# Side-chain replacements in a nanobody designed against chorismate mutase

The target is a bacterial chorismate mutase.

Target sequence: MPTTRAIRGATTVPHDDPHQIAVAVTELVEELTEANALAPHEIVSAIFTVTTDLTSAFPAVAARAAGWEQVPLLCTTEIPVPDGMPRCIRVLLHVERAWGDRRPVPAYLRGAGALRPDLALAPSRPRESPAPAVRRSRPAA

Starting nanobody, numbered sequentially along the chain: QLQLVESGGGLVQAGGSMRLSCAASRNIGNYLMGWHRQAPGKQRELVAKIYFDVTRLADSVKGRFTISRDNTKNTVYLQMNSLKVEDTAVYYCAAWREYPGKNYWGQGTQVTVSS

Folding the sequences together gives this model.
Amino acid sequence: MPTTRAIRGATTVPHDDPHQIAVAVTELVEELTEANALAPHEIVSAIFTVTTDLTSAFPAVAARAAGWEQVPLLCTTEIPVPDGMPRCIRVLLHVERAWGDRRPVPAYLRGAGALRPDLALAPSRPRESPAPAVRRSRPAA
Amino acid sequence: QLQLVESGGGLVQAGGSMRLSCAASRNIGNYLMGWHRQAPGKQRELVAKIYFDVTRLADSVKGRFTISRDNTKNTVYLQMNSLKVEDTAVYYCAAWREYPGKNYWGQGTQVTVSS
Repeated sequence: MPTTRAIRGATTVPHDDPHQIAVAVTELVEELTEANALAPHEIVSAIFTVTTDLTSAFPAVAARAAGWEQVPLLCTTEIPVPDGMPRCIRVLLHVERAWGDRRPVPAYLRGAGALRPDLALAPSRPRESPAPAVRRSRPAA
Repeated sequence: QLQLVESGGGLVQAGGSMRLSCAASRNIGNYLMGWHRQAPGKQRELVAKIYFDVTRLADSVKGRFTISRDNTKNTVYLQMNSLKVEDTAVYYCAAWREYPGKNYWGQGTQVTVSS
């Protein structure tokens, strides 16, 4: 039975530069796609936030370039709470598919690993083939 | 407004090569650029995209086509190798920016691959 689950991710860039933002977002989108075996049509929505020190590019353009052209995308700013992580790009995905017992796999890349130090101690997936077999539980009645 | 003009199409034998060009009327460095194609009676389909140095190709053309750009000439290229009859289509250049959130299209260039 299809259900909706959310997946979070984040990354950072060294500077407010549109090329650096494009590369970092592409990396994040690809990691989320691989770690969760996503097909773009399963993504109900993707919301990107950038910290206010990033103004040179929309993350959504890199996501479209990476194959999320049909995904509903929104870009917004992260609220500028003092001592927040600088030059940070976050994403929240809503994914509808037969999840079964599978759990969303988040991605915290580059400097964003500091946001989830509990995930930095636990390996996500070994790097093997680019498209591992999708593990699905039986549909629940 | 951004204007796109495709060139380089024509007739080519199967197995041959061809390079399409898309000249833009202004700087395209921050645009998502791409090539689409439409065969007779079929829907328009994505062929390739490029954003800075990040590229994506449709599965049907991977290993045969390459997309590139020259920002000093405001031009995007589609290098097509090992052409097949099924590559016959009108090829369209497209440009996208998040604001205003729409594609700009060229008028298209015909590519015909004969066996």

Every judgement of binding here comes from a predicted score for the interface, and the structures too are computed rather than measured.

## Trial 1: Asn103Thr

The binder's Asn103, in CDR3, has no lasting contact with the target. With threonine in its place, the nanobody is predicted to bind worse, so the starting sequence remains the working design. Thr103 finds no regular partner either, and the contacts do not explain the loss.

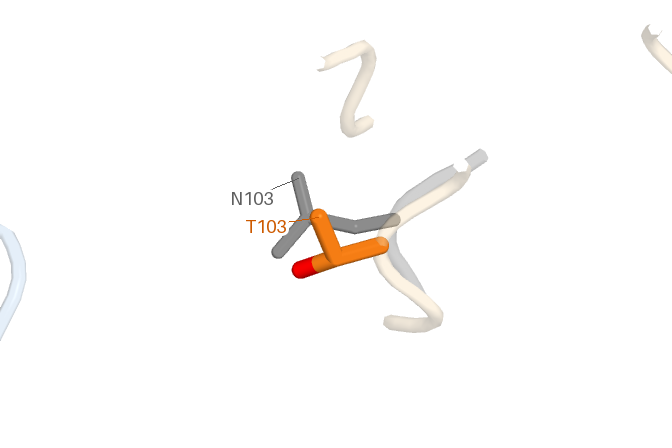
Asn103Thr, with the old side chain in gray and the new one in orange; target residues, otherwise blue, are too distant to be drawn. Each close-up shows one of several predicted models, with close polar atoms joined by dashes; some don't hold up in repeat predictions, and the text doesn't count them.

## Trial 2: Leu32Phe

Leu32 in CDR1 rests against Arg64 and Ala65 on a target helix. When it becomes phenylalanine, the modelled interface deteriorates sharply, and leucine stays. The variant cannot be placed reliably on the target. Both side chains are hydrophobic, so the likely trouble is fitting a larger, rigid ring against the helix.

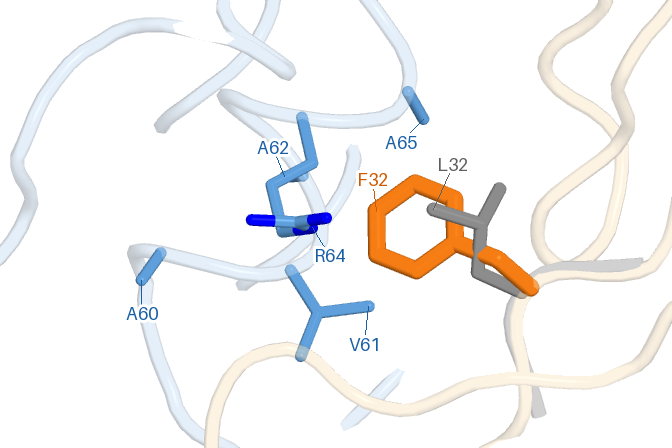
Leu32Phe, superimposed on the earlier design's pose, with target residues Ala60, Val61, Ala62, Arg64 and Ala65.

## Trial 3: Tyr99Arg

Arginine replaces Tyr99, a CDR3 residue with no consistent hold on the target. This variant is superior by the score and becomes the working design. Arg99 lies against the target's loop residue Phe58. Arginine's long chain and flat, charged end both suit an aromatic neighbour, which may account for the gain.

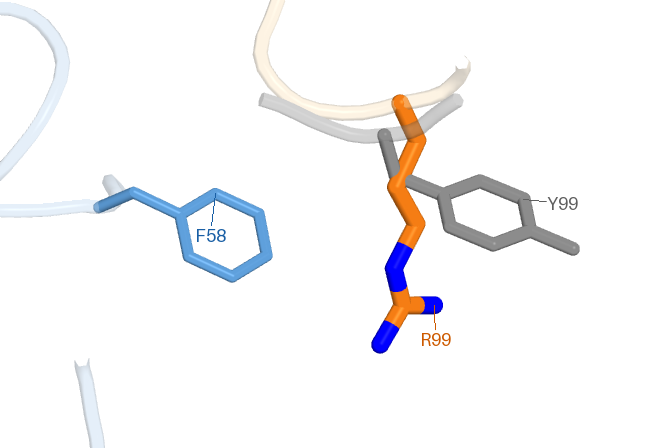
Tyr99Arg beside the target's Phe58.

## Trial 4: Asp53Leu

Asp53 in CDR2, which hydrogen-bonds to the target's His19, becomes leucine. The nanobody is predicted to bind far worse, and the replacement is dropped. No dependable pose emerges. Leucine branches much as aspartate does, but its side chain cannot form hydrogen bonds, suggesting that His19 needs a polar partner here.

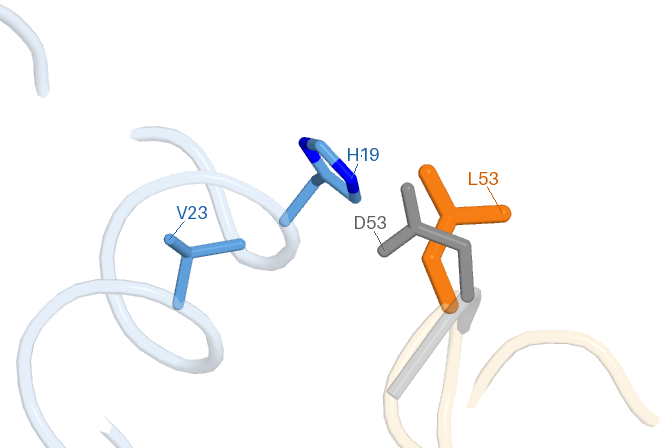
Asp53Leu with the target's His19 and Val23.

## Trial 5: Phe52His and Arg56Met

Two CDR2 residues change together. Phe52 covers the target's Pro18, His19 and Ala22, while Arg56 touches its Ala66 and Gly67 and hydrogen-bonds to the Ala66 backbone.

The pair is far inferior by the score, and neither is kept. The binder's placement becomes uncertain. Histidine offers a smaller, more polar ring and methionine cannot donate arginine's hydrogen bond, so either or both could be responsible.

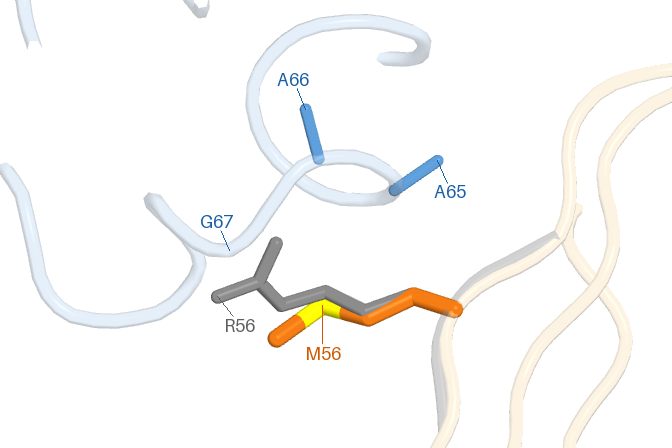
Arg56Met, overlaid on the earlier design's pose, with target residues Ala65, Ala66 and Gly67.

## Trial 6: Asp53Glu and Glu98Tyr

This trial lengthens Asp53, the partner of the target's His19, and puts tyrosine in place of CDR3's Glu98, which touches the target's Phe58. The modelled interface improves, and both replacements enter the working design.

Glu53 keeps the hydrogen bond to His19 and rests against it. Tyr98 retains Phe58 and extends to the target's Ala60 and strand residues Leu74 and Cys75, hydrogen-bonding to the Cys75 backbone. The binder's Val54 and Trp96 also pick up the target's Ala65 and Ala60, respectively. Tyrosine's broader reach looks the likelier source of the gain, although this trial cannot separate the two replacements.

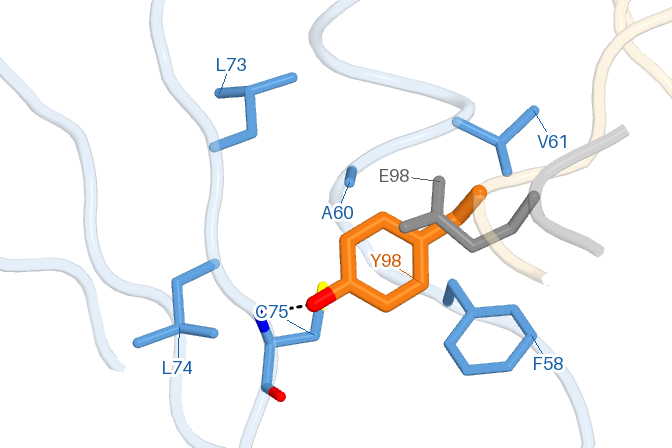
Glu98Tyr among target residues Phe58, Ala60, Val61, Leu73, Leu74 and Cys75.

## Trial 7: Lys49Met and Arg97Tyr

Lys49 in CDR2 forms a salt bridge with the target's Glu69, hydrogen-bonds to its Arg64 backbone and leans on its Ala65. Arg97 in CDR3 only grazes the target's Phe58 and Val61.

With methionine and tyrosine at these positions, the nanobody is predicted to bind much worse, and the working design stands. There is no trustworthy pose to inspect. Removing lysine's charged tip is a plausible cause, but Tyr97 may contribute.

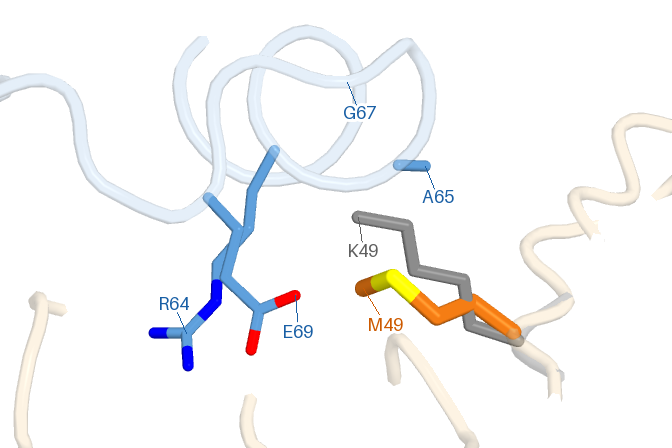
Lys49Met, placed on the earlier design's pose, with target residues Arg64, Ala65, Gly67 and Glu69.

## Trial 8: Glu53Ser and Arg56Phe

In the working design, Glu53 hydrogen-bonds to the target's His19, and Arg56 to the backbone of its Ala65 and Ala66. Exchanging them for serine and phenylalanine makes the modelled interface deteriorate greatly, so both exchanges are discarded.

Ser53 still bonds to His19, whereas Phe56 merely brushes Ala65. Elsewhere, the binder's Tyr51 and Val54 lose the target's Ala65, and Trp96 loses Ala60. New contacts run from the binder's Val54 and Asn103 to the target's Val23 and Arg64, respectively. The missing backbone bonds at position 56 may matter most, though a cost from the shorter serine cannot be excluded.

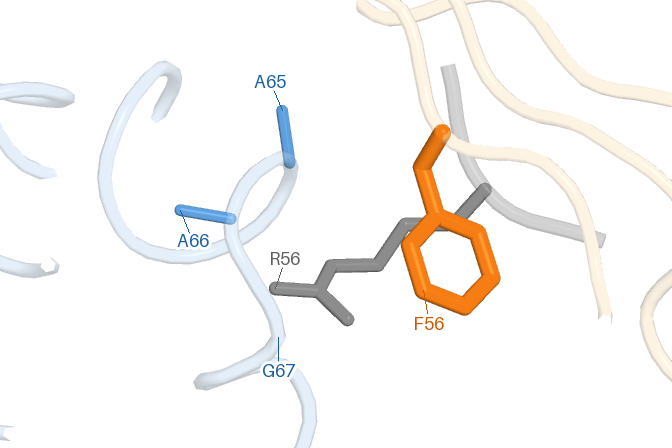
Arg56Phe next to the target's Ala65, Ala66 and Gly67.

## Trial 9: Phe52Gln and Glu53Leu

These CDR2 neighbours face the same target helix, Phe52 lying over Pro18, His19 and Ala22, and Glu53 bonding to His19. The double replacement proves far inferior by the score and is set aside.

Gln52 touches the same residues, and Leu53 still meets His19, but without a hydrogen bond. The binder's Val54 trades the target's Ala65 for Ala22 and Val23. Its Tyr51 and Trp96 lose Ala65 and Ala60, respectively, while Lys49 gains a bond to the Ala65 backbone. The result fits the earlier cost of leucine at 53, although losing the aromatic surface at 52 could also hurt.

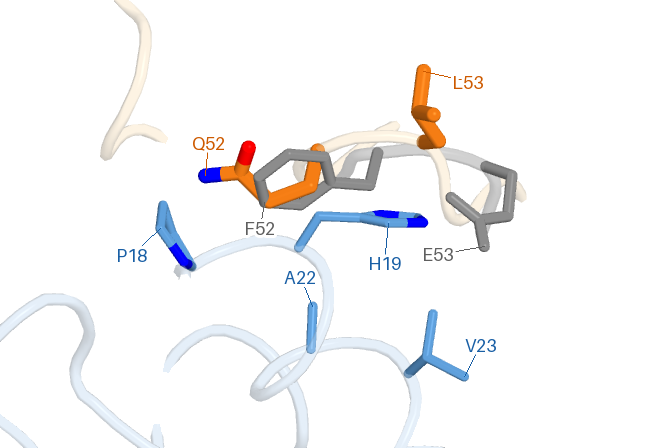
Phe52Gln and Glu53Leu with target residues Pro18, His19, Ala22 and Val23.

## Trial 10: Gly29Ile

Gly29 in CDR1 makes no sustained contact with the target. The isoleucine variant is predicted to bind better and is carried forward as the working design. Ile29 has no steady partner either, so the contacts offer no explanation. A branched residue might restrict a loop that glycine leaves flexible, but that is conjecture.

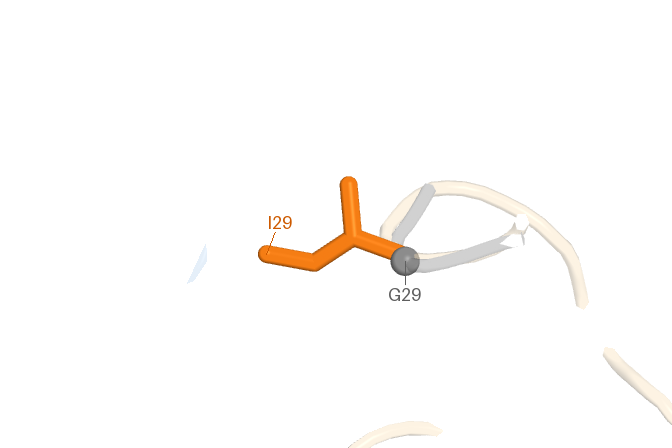
Gly29Ile, with no target residue near enough to be drawn.

## Trial 11: Tyr98Val

Valine replaces the binder's Tyr98, which spans the target's Phe58, Ala60, Leu74 and Cys75 and bonds to the Cys75 backbone. The modelled interface deteriorates severely, and tyrosine is retained.

Val98 reaches only Phe58, and the binder shifts. Its Trp96 loses the target's Ala60, and its Asn30 in CDR1 loses a hydrogen bond to the backbone of the target's Ser56. Valine is hydrophobic but probably too short to reach the strand.

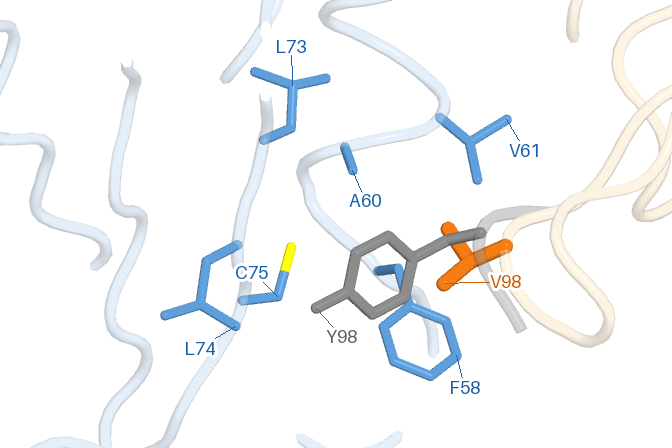
Tyr98Val with target residues Phe58, Ala60, Val61, Leu73, Leu74 and Cys75.

## Trial 12: Tyr98Glu

The same tyrosine, bridging the target's Phe58 and the strand at Cys75, now returns to the starting glutamate. By the score this variant is greatly inferior, and Tyr98 stays.

Glu98 touches Phe58 alone. The binder's Asn30 and Trp96 lose the same contacts as with valine, although its Arg56 gains the target's Gly67. Because Glu53 remains in place, this comparison isolates the value of tyrosine over glutamate, which probably comes from its packing and backbone bond at the strand.

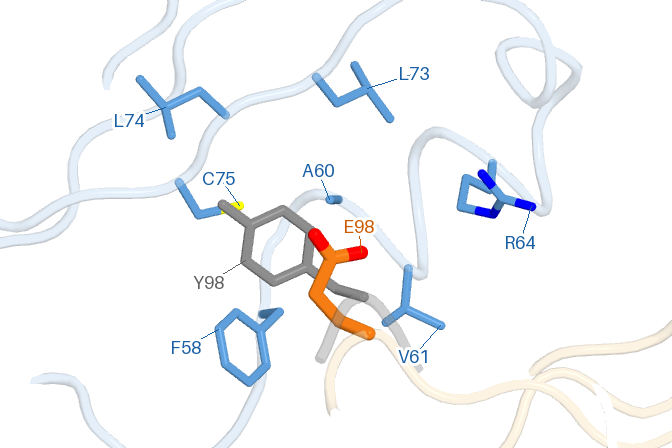
Tyr98Glu amid target residues Phe58, Ala60, Val61, Arg64, Leu73, Leu74 and Cys75.

## Trial 13: Lys49Ile

The binder's Lys49, which engages the target's Arg64 backbone, Ala65 and Glu69, now changes on its own. With isoleucine there, the nanobody is predicted to bind far worse, and lysine is kept. The variant has no convincing placement. A nonpolar side chain can supply neither the salt bridge nor the hydrogen bond, the likely shortcoming of methionine as well.

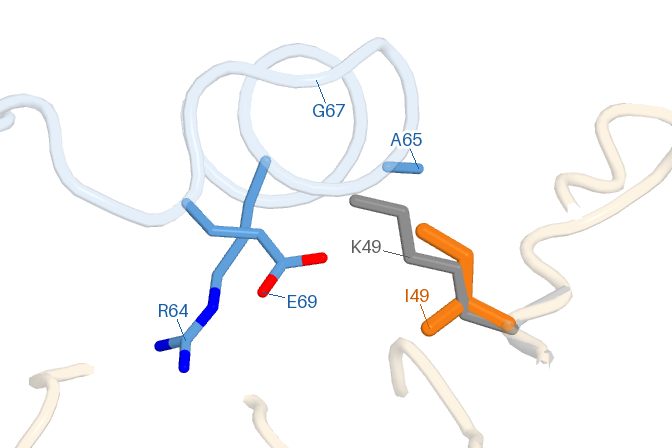
Lys49Ile, superimposed on the earlier design's pose, with target residues Arg64, Ala65, Gly67 and Glu69.

## Trial 14: Lys49Gln

Glutamine, polar but neutral, takes the place of the lysine that links the target's Glu69 and Arg64 backbone. The modelled interface deteriorates steeply, leaving the working design unchanged.

Gln49 bonds to the backbone of the target's Ala65 instead, and the salt bridge is gone. The binder moves, its Asn30 and Trp96 parting from the target's Ser56 and Ala60. Taken together, the replacements at 49 suggest that lysine's charge and reach matter beyond hydrogen bonding alone.

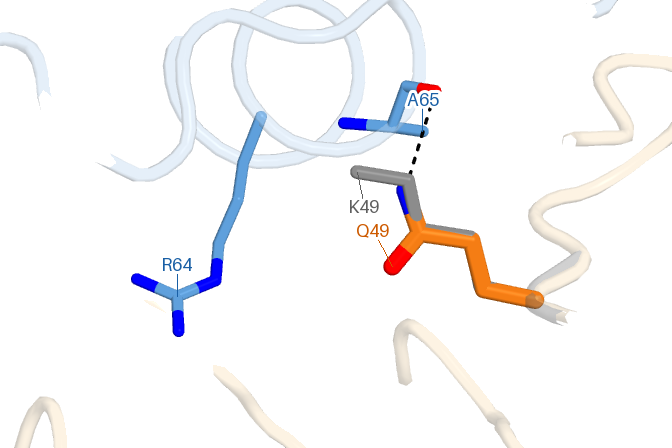
Lys49Gln, with the old binder overlaid on the new pose, beside the target's Arg64 and Ala65.

## Trial 15: Tyr51Gly

Tyr51 in CDR2 touches Ala22 on one target helix and Val61, Ala62 and Ala65 on another. Cutting it back to glycine gives a variant far inferior by the score, which is not adopted. Its position on the target is poorly defined. The ring probably fills space left by the small alanines, and glycine may also loosen CDR2.

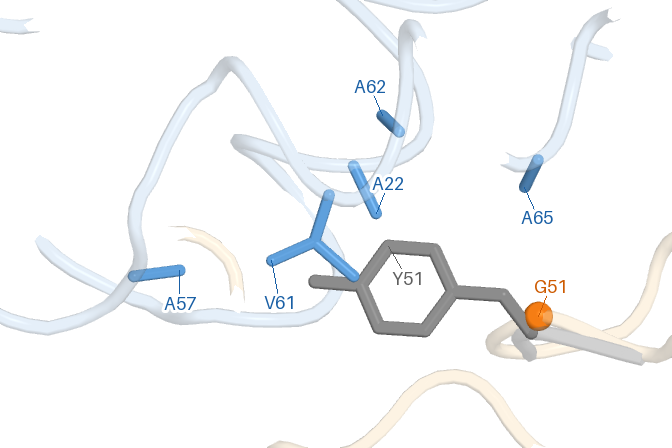
Tyr51Gly, set on the earlier design's pose, with target residues Ala22, Ala57, Val61, Ala62 and Ala65.

## The final design and what the target wants

The best design overall is the one from trial 10, carrying Gly29Ile, Asp53Glu, Glu98Tyr and Tyr99Arg. It is predicted to bind far better than the start, and its interface is modelled with confidence.

Final sequence: QLQLVESGGGLVQAGGSMRLSCAASRNIINYLMGWHRQAPGKQRELVAKIYFEVTRLADSVKGRFTISRDNTKNTVYLQMNSLKVEDTAVYYCAAWRYRPGKNYWGQGTQVTVSS

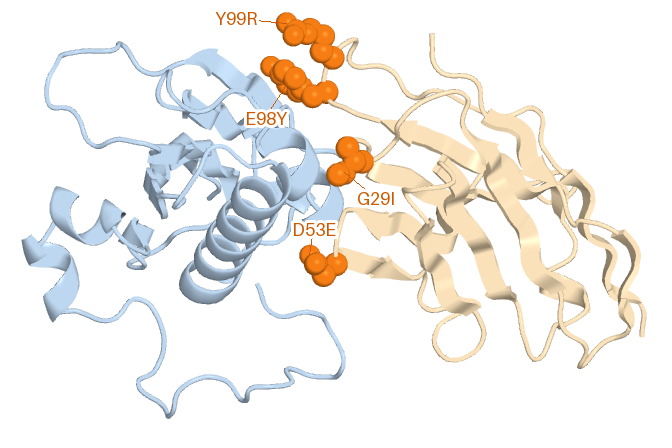
The whole final complex, with the target pale blue, the binder pale orange and the side chains that differ from the start as orange spheres.

The predictions favor aromatic rings against the target's small and nonpolar residues. The binder's Tyr51 bridges two helices, and its Tyr98 reaches from the target's Phe58 to the Cys75 backbone. Phe52, Val54 and Trp96 add packing, though none is tested alone. Arginine is preferred to tyrosine at binder position 99, and isoleucine to glycine at 29, the latter for reasons the contacts do not reveal.

Around this packing, the predictions favor specific polar partners: lysine at 49 for the target's Glu69 and Arg64 backbone, and a hydrogen-bonding residue such as glutamate or aspartate at 53 for its His19. Arg56 also seems worth keeping for its backbone bonding, on the evidence of paired replacements only. The choices to avoid, by these predictions, are a neutral residue at 49, leucine at 53, a bulky ring at 32, and removal of the ring at 51 or 98.